# An antibody Fv against the helical face of NrdR

The binder covered a largely helical surface of NrdR, a transcriptional repressor from Rickettsiales. Lysine-rich stretches lay under both antibody chains, beside a hydrophobic patch under the heavy chain. Every structure and binding effect described here was computed, not measured.

Target: MKCPFCQSANISVKDSRETDNGRTIRRRRHCLSCKGRFTTFERIQTRKLFVVKRSGTKRPFDSSKILNSITTALRKRNFTSDQIDELTNKITLKIESSINKEIPSRTIGKLIMQELAKIDQVAYIRFASVYKDFATAQDFAKFISKIKK

Starting design: VH: DVQLQESGPSLVKPSQTLSLTCSVTGDSIRYVQWSWIRKFPGNRLEYMGYVALFGLLDYNPSLKSRISITRDTSKNQYYLDLNSVTTEDTATYYCANGNLDYWGQGTLVTVSA VL: DIVLTQSPATLSVTPGNSVSLSCRASQSVSKFLHWYQQKSHESPRLLIKYGSRRESGIPSRFRGRGRGTRFRLSINSVETEDFGMYFCQQDLLQPPTFGGGTKLEIK

Backbone model:
């Protein structure tokens, strides 16, 4: 497991507890390299779900990637770990509630942006900048100036 | 805190386009997603859709061919256009933030000949 | 779409008594069900998020319970200011949907 902030593998578990009627184990983790804190969830998976990348490649769904994305987007944004966990769980449930066995990676990105847009503009921008692939630094700066208004 | 106010015509003829404006004031910097909801006579509520920055939007499938939600960031406004209205579109229209914890006062729009 | 069925449609109650309103979802919405109050000529007011979390400024006589498909809103010792419409709303599954409402009225 790599730190979502600095990609170090030097991660300790500080706390573990059951949630969601015992179906989820929530672990609070600490990066010993950058001192970042983040939470992971371990769930019993009773149905296989695959993510279809833009290339057509299929990979098993990994909810920890959603948690990492949310944690990174909300770092230092004055949200409790419980709020981050709640948001991550909501997005994971939206994905797992799909009738389809396959989900496009762009749909996952849309779901994350949808939820971030409800709660924090900066977190939304951080996540979107990874997904939107702005062509130049000038395009990004122009976009930021519109939002500050 | 955020305040929202709907504006637009109170009467629209069948087959025309219903166009409403939501003006947002106060501390709107935390919110980038804006929604439209309507309440029919008889108290049935329907979520219509939202718009957010970067072209993110989603519409209720029941309205997808008739609805457009847009925004003008420079005016801090967002808009609802509902095409080809019928008397069944008579409702009170609300704008709200993405979390639905801030609502406008609502505006009654009647569709009649 | 997820259908939320609220019962009863109308509840007549004398102030001071307690009531319980039901909301049933056509499929699981986990804890992502919320309760709103709407009085005459007012906008909906959020009371309860996530099945049981009271919003800031909401009196403790309002209590939400439930998860999955069955949810309840309780109002202990109803006050005259509590009369109006109550709606449940889910936002786990698209599109977000509302229940048909329960009218709480005096008597």
């Amino acid at each position: 497991m790599k730190c979502p902030f600095c990609q170090s593998a030097n991660i300790s578990v500080k706390d573990s507890r059951e949630t969601d009627n015992g179906r989820t184990i929530r672990r609070r983790r600490h990066c010993l390299s950058c001192k970042g804190r983040f939470t992971t969830f371990e769930r019993i998976q009773t149905r296989k779900l695959f993510v279809v990348k833009r290339s057509g490649t299929k990979r098993p769904f990994d909810s920890s990637k959603i948690l990492n994305s949310i944690t990174t987007a909300l770092r230092k944004r004055n949200f409790t770990s419980d709020q981050i966990d709640e948001l991550t769980n909501k997005i994971t449930l939206k994905i797992e509630s799909s009738i389809n066995k396959e989900i496009p990676s762009r749909t996952i990105g849309k779901l994350i942006m949808q939820e971030l847009a409800k709660i924090d503009q900066v977190a939304y921008i951080r996540f979107a900048s990874v997904y939107k692939d702005f062509a130049t630094a000038q395009d990004f700066a122009k976009f930021i100036s519109k939002i500050k208004k | 805190d955020v305040q929202l106010q709907e504006s637009g015509p109170s009467l629209v003829k069948p087959s025309q386009t219903l166009s409403l404006t939501c003006s947002v004031t106060g501390d709107s910097i935390r919110y980038v997603q804006w929604s439209w909801i309507r309440k029919f006579p008889g108290n049935r509520l329907e979520y219509m859709g939202y718009v957010a920055l970067f072209g993110l939007l989603d519409y209720n499938p029941s309205l997808k061919s008739r609805i457009s939600i847009t925004r003008d960031t420079s005016k801090n406004q967002y808009y609802l256009d509902l095409n080809s209205v019928t008397t069944e579109d008579t409702a009170t229209y609300y704008c709200a933030n993405g979390n639905l914890d801030y609502w406008g006062q609502g505006t009654l729009v009647t569709v009649s000949a | 779409d997820i259908v939320l069925t609220q019962s009863p449609a109308t509840l007549s109650v004398t102030p001071g008594n307690s009531v319980s309103l039901s909301c049933r979802a056509s499929q699981s919405v986990s804890k992502f069900l919320h309760w709103y109050q709407q009085k005459s000529h007012e906008s909906p007011r959020l009371l309860i998020k996530y099945g049981s979390r009271r919003e800031s400024g909401i009196p403790s006589r309002f209590r939400g319970r439930g998860r999955g498909t069955r949810f309840r809103l309780s109002i202990n010792s109803v006050e005259t200011e509590d009369f109006g419409m109550y709606f449940c709303q889910q936002d786990l599954l698209q599109p977000p949907t509302f229940g048909g409402g329960t009218k709480l009225e005096i008597k």

Heavy-chain residues carry the prefix H:, light-chain residues L:, and target residues none; numbering is sequential along each chain. At the start, H:Phe54 rested against Tyr124, Ile125, Ala128, Phe134 and Phe143, while the light chain formed salt bridges with Glu86 and Lys90. Each step was made on, and compared with, the working design, the best found so far.

## The Gln114–Gln121 helix and neighbouring charges

Step 1 introduced H:p.Ile29Val, classified by prediction as affinity-neutral. Isoleucine at this CDR-H1 position only grazed Gln121, as did valine, so the missing methyl group probably had little to contribute. The starting sequence remained the working design.

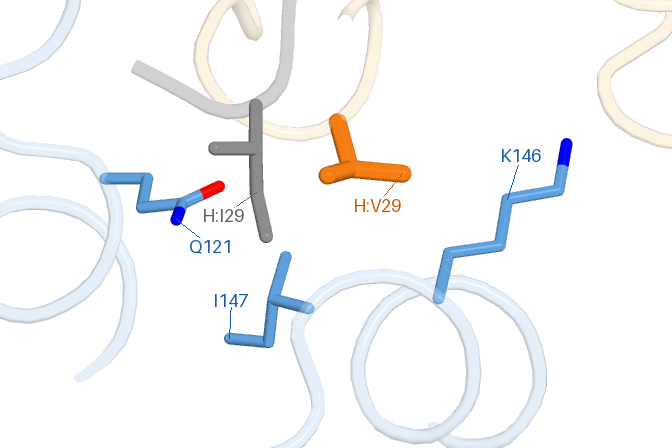
H:p.Ile29Val near Gln121, Lys146 and Ile147, with the old side chain gray, the new one orange and target residues blue. These views use one predicted model apiece and draw its polar contacts as dashes; the discussion ignores those that don't recur across predictions.

Step 2 paired H:p.Tyr50Trp with H:p.Gly98Arg, which together were expected to weaken binding greatly. H:Tyr50 in CDR-H2 had lain against Gln114, and H:Gly98 in CDR-H3 had brushed Lys118. The variant could not be placed reliably on the target. Both replacements added bulk, and arginine brought positive charge toward a lysine, so crowding or repulsion was plausible. Neither was kept.

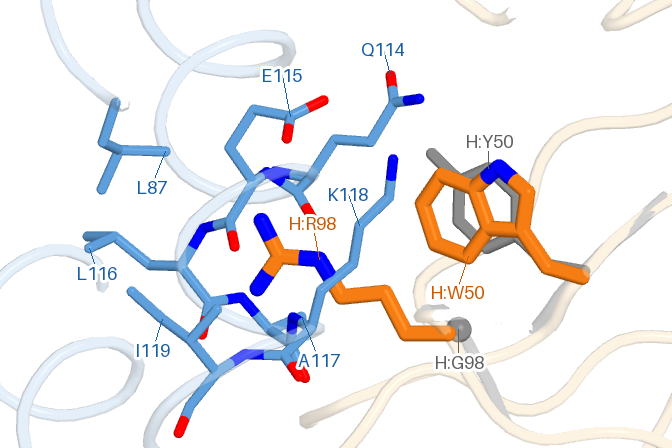
H:p.Tyr50Trp and H:p.Gly98Arg laid onto the earlier pose, near Gln114, Glu115, Ala117 and Lys118.

Step 3 combined H:p.Asn99His, L:p.Arg53Glu and L:p.Asp91Arg, giving a variant predicted to associate far less readily. H:Asn99 had only skimmed Lys118, but L:Arg53 had formed a salt bridge with Glu86, and L:Asp91 with Lys90. No dependable pose emerged. Each reversal would have set like charges face to face, a likely though untested explanation. The set was discarded.

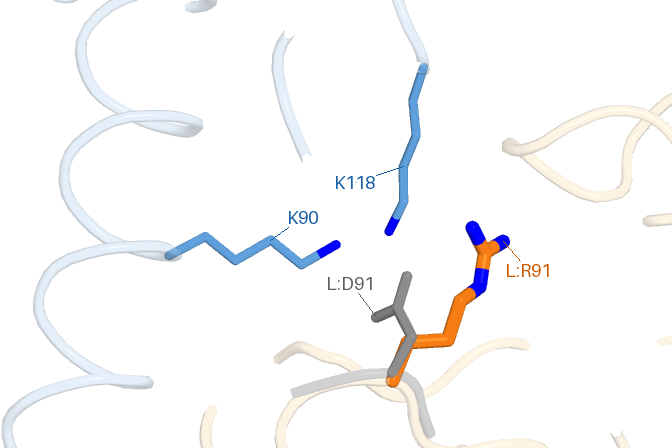
L:p.Asp91Arg laid onto the earlier pose, near Lys90 and Lys118.

In step 4, H:p.Ile29Thr with H:p.Gly98Ala was predicted to help binding. H:Thr29 made a backbone hydrogen bond to Gln121, and H:Ala98 settled against Ala117 and Lys118, suggesting room for a methyl group where glycine had barely reached. Elsewhere, H:Asp58 gained a salt bridge with Lys110 and L:Leu93 met Ser97, while H:Gln33 lost its hydrogen bond to the Gln114 backbone. Both mutations entered the working design, their separate contributions unknown.

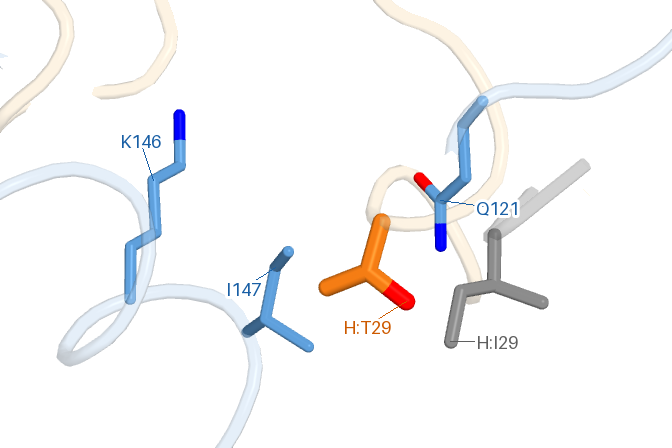
H:p.Ile29Thr near Gln121, Lys146 and Ile147.

## The Lys110 and Glu86 edges

Step 5 joined H:p.Leu57Pro to the reversion H:p.Ala98Gly; the computed classification was affinity-reducing. Proline, which has no backbone amide hydrogen, lost the backbone bond that leucine had made to Lys110. Glycine gave up the packing against Ala117 and Lys118. The pose shifted, and H:Leu53 lost its backbone bond to Tyr124. Either mutation could have been responsible, and both were dropped.

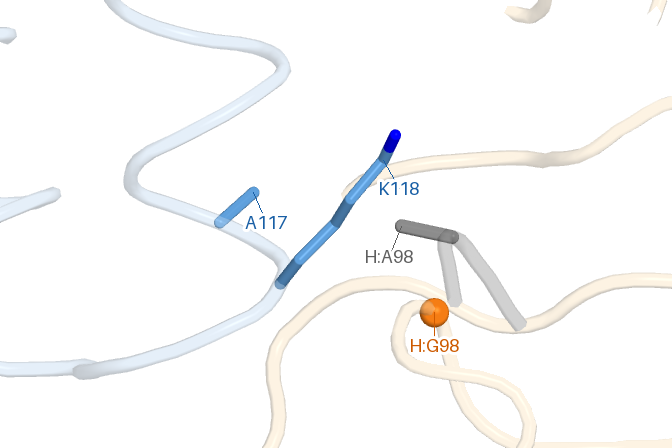
H:p.Ala98Gly beside Ala117 and Lys118.

Step 6 tested L:p.Tyr50Ser alone, and the expectation was stronger binding. The CDR-L2 tyrosine had made no lasting target contact, and serine only brushed Glu86. A small polar side chain may have fitted better beside that carboxylate, although so faint a contact hardly explained the gain. L:Ser50 was carried forward.

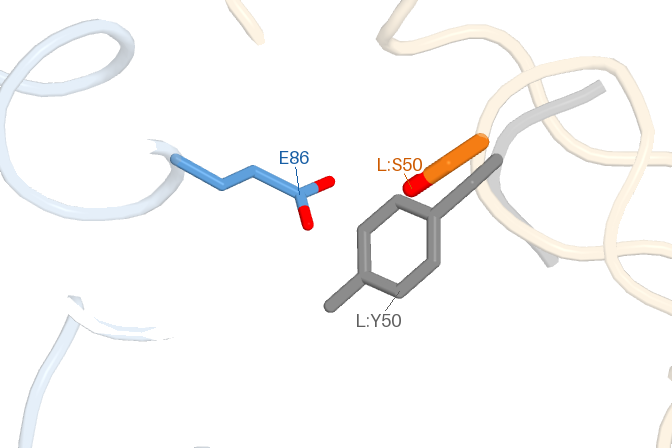
L:p.Tyr50Ser beside Glu86.

## Around Tyr124 and Lys118

Step 7 brought together H:p.Val32Pro, H:p.Asn99Ala and L:p.Gly51Ala, and the variant was modelled as associating less readily. Like valine, H:Pro32 sat against Ala117, Gln121 and Tyr124, but nearby H:Arg30 lost a backbone bond to Gln121. H:Ala99 barely reached Lys118, against which asparagine had by then been packing. Neither residue at L:51 held a target contact. The working design stayed unchanged.

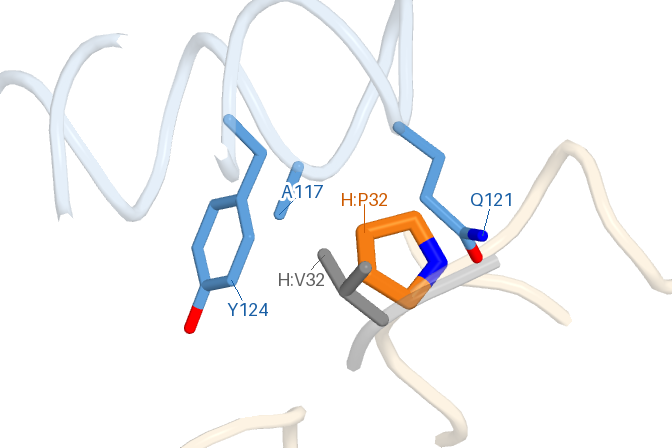
H:p.Val32Pro with Ala117, Gln121 and Tyr124.

In step 8, H:p.Thr29Ile, H:p.Phe54Leu and H:p.Leu57Phe were together predicted to hinder binding. H:Ile29 and H:Phe57 preserved the backbone bonds to Gln121 and Lys110, so neither bond required the previous side chain. H:Phe54 had spanned Tyr124, Ile125, Ala128, Phe140 and Phe143, whereas leucine reached only Tyr124 and Phe134. H:Asn99 gained a bond to the Lys118 backbone, and H:Ala98 left Ala117. Poorer filling of the hydrophobic patch seemed the likeliest cause, but was not isolated. None was retained.

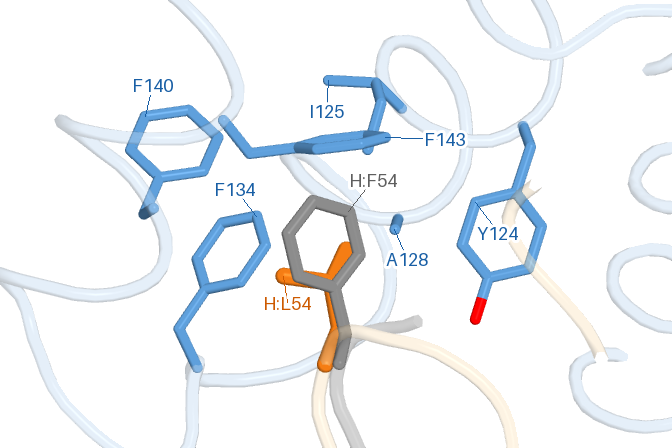
H:p.Phe54Leu among Tyr124, Ile125, Ala128, Phe134, Phe140 and Phe143.

Step 9 isolated H:p.Asn99Ala, whose predicted class was affinity-neutral. Packing against Lys118 again dwindled to a graze, apparently at little cost, which pointed to the other mutations, or their combination, in step 7. H:Asn99 stayed.

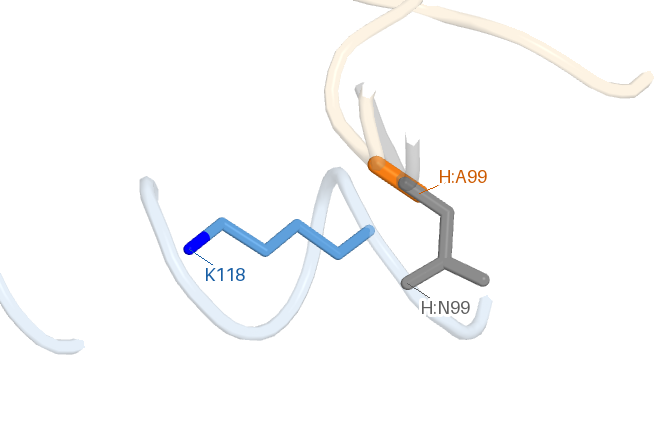
H:p.Asn99Ala beside Lys118.

## The Lys90 face and the heavy-chain rim

Step 10 coupled L:p.Phe32Gln with L:p.Asp91His, a pair expected to weaken binding severely. L:Phe32 in CDR-L1 had leaned on Lys90, while L:Asp91 in CDR-L3 had bridged to Lys90 and Lys118 and made a backbone bond to Lys94. The variant had no trustworthy pose. Removing both an aromatic surface and a negative charge probably left these lysines poorly matched. Both mutations were set aside.

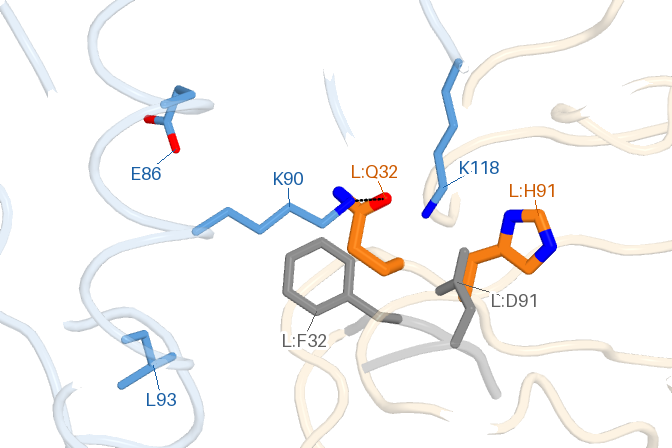
L:p.Asp91His and L:p.Phe32Gln near Glu86, Lys90, Leu93 and Lys118.

Step 11 made H:p.Thr29Trp and H:p.Tyr50Phe, yielding a variant predicted to associate about as readily as the working design. Tryptophan exchanged the backbone bond to Gln121 for packing against Ile147. Phenylalanine still lay against Gln114 but, lacking a hydroxyl, lost the hydrogen bond tyrosine had been making to it. These changes may have been minor or may have cancelled out. Neither was adopted.

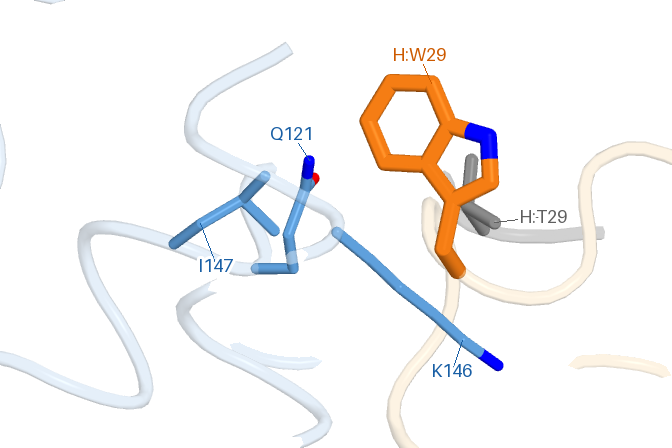
H:p.Thr29Trp near Gln121, Lys146 and Ile147.

In step 12, H:p.Asp58Ile, L:p.Phe32Leu and L:p.Leu93Phe were computed to hinder binding markedly. H:Ile58 surrendered the salt bridge and packing with Lys110 and merely grazed Gln114. L:Leu32 still met Lys90, and L:Phe93, like leucine, scarcely touched Ser97. H:Leu57 also lost its bond to Lys110, and H:Gln33 and H:Ala98 came off Ala117. Losing the acidic partner of Lys110 may have loosened the heavy chain, though the other mutations could have contributed. The set was rejected.

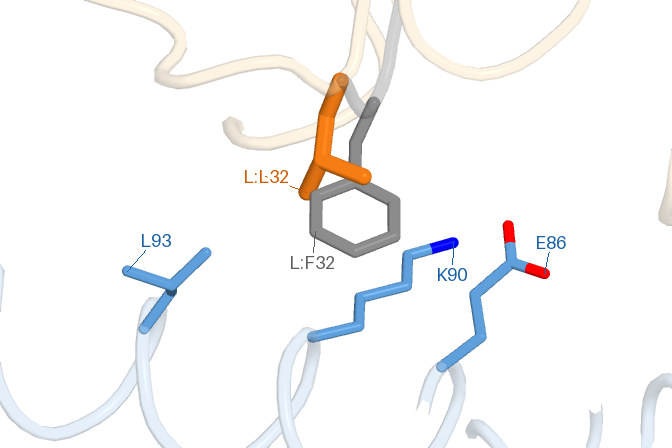
L:p.Phe32Leu near Glu86, Lys90 and Leu93.

## The heavy-chain loops from Lys110 to Lys149

Step 13 examined H:p.Val32Pro alone, classified computationally as affinity-reducing. Proline preserved the contacts with Ala117, Gln121 and Tyr124, and H:Leu56 gained packing against Gln114 and Tyr124. However, H:Arg30 again lost its bond to Gln121, and H:Ala98 left Ala117. The rigid ring may have constrained CDR-H1 unfavourably in this background. Valine remained.

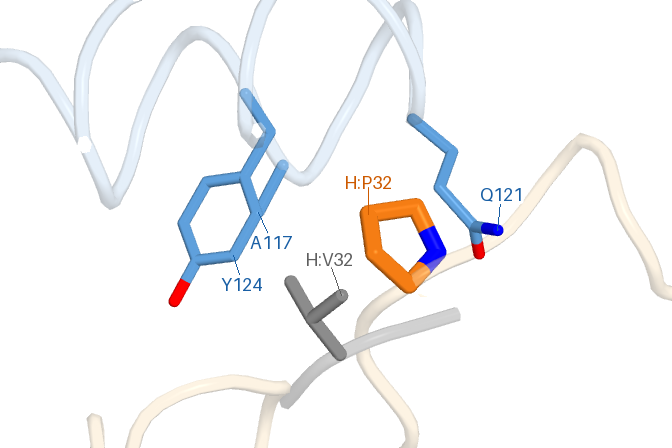
H:p.Val32Pro against Ala117, Gln121 and Tyr124.

Step 14 combined H:p.Thr29Arg, H:p.Leu56Asp and L:p.Phe32Thr, with weaker binding expected. H:Arg29 traded Gln121 for packing against Lys148 and Lys149 and a bond to the Lys148 backbone. H:Asp56 formed a salt bridge with Lys132 but abandoned leucine's packing against Lys110 and Met113. L:Thr32 still touched Lys90. H:Leu53 and H:Phe54 picked up contacts, but H:Leu53 lost its bond to Tyr124 and L:Leu92 left Leu93. The new polar contacts apparently did not repay these losses, and nothing was kept.

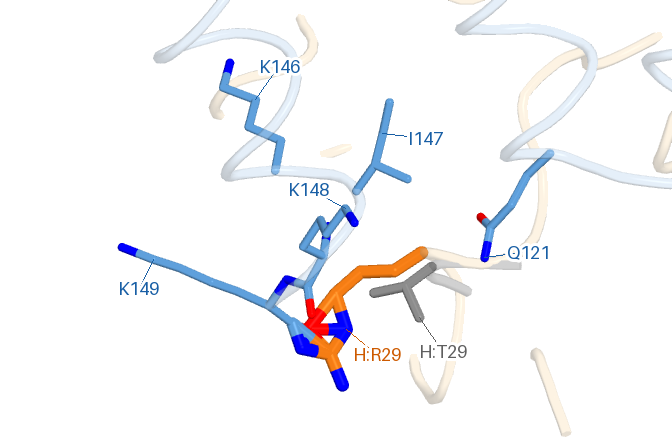
H:p.Thr29Arg near Gln121, Ile147, Lys148 and Lys149.

Step 15 introduced H:p.Val32Pro, H:p.Leu57Phe and L:p.Pro96Asp, and this variant was predicted to associate more readily. H:Pro32 and H:Phe57 kept their predecessors' contacts, while neither residue at L:96 steadily touched the target. Elsewhere, L:Ser50 gained a hydrogen bond to Glu86 and L:Gln94 one to Gln114, although L:Asp91 came close to the like-charged Glu115. Replacing L:Pro96 may have let CDR-L3 settle differently, but no variant tested that alone. Since H:Pro32 by itself had fared worse, context evidently mattered. All three mutations were retained.

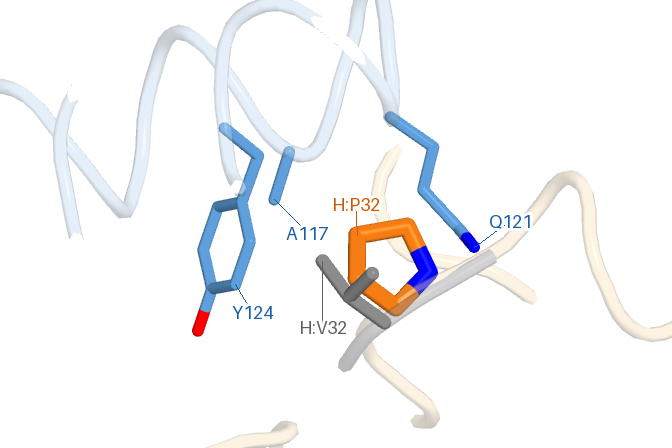
H:p.Val32Pro next to Ala117, Gln121 and Tyr124.

## What this surface wants from a binder

The best design overall came from step 15 and carried H:p.Ile29Thr, H:p.Val32Pro, H:p.Leu57Phe, H:p.Gly98Ala, L:p.Tyr50Ser and L:p.Pro96Asp. Its interface was modelled with confidence, and its predicted binding was far better than at the start.

Final design: VH: DVQLQESGPSLVKPSQTLSLTCSVTGDSTRYPQWSWIRKFPGNRLEYMGYVALFGLFDYNPSLKSRISITRDTSKNQYYLDLNSVTTEDTATYYCANANLDYWGQGTLVTVSA VL: DIVLTQSPATLSVTPGNSVSLSCRASQSVSKFLHWYQQKSHESPRLLIKSGSRRESGIPSRFRGRGRGTRFRLSINSVETEDFGMYFCQQDLLQPDTFGGGTKLEIK

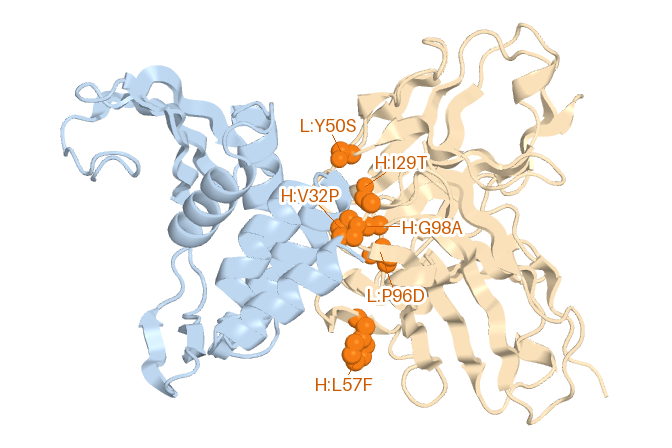
The whole final complex, with the target pale blue, the binder pale orange and side chains that differ from the start shown as orange spheres.

On the heavy chain, the predictions favoured a large aromatic at H:54 for the patch around Tyr124, Ile125 and Phe143, a hydrophobic H:56 against Lys110 and Met113, and a small methyl group at H:98 beside Ala117 and Lys118. They also favoured keeping an aromatic ring at H:50 against Gln114, aspartate at H:58, and a backbone at H:57 able to bond to Lys110. H:29 and H:99 appeared more tolerant.

On the light chain, they favoured an acidic L:91 facing Lys90 and Lys118, phenylalanine at L:32 against Lys90, and a small polar L:50 beside Glu86. Most of these preferences were inferred from combined mutations.

The changes to avoid, by the same predictions, were reversing salt-bridge charges, adding bulk at H:50 and H:98 together, trading hydrophobic packing for peripheral polar contacts, and placing proline at H:57. Proline at H:32 was favoured only alongside H:Phe57 and L:Asp96.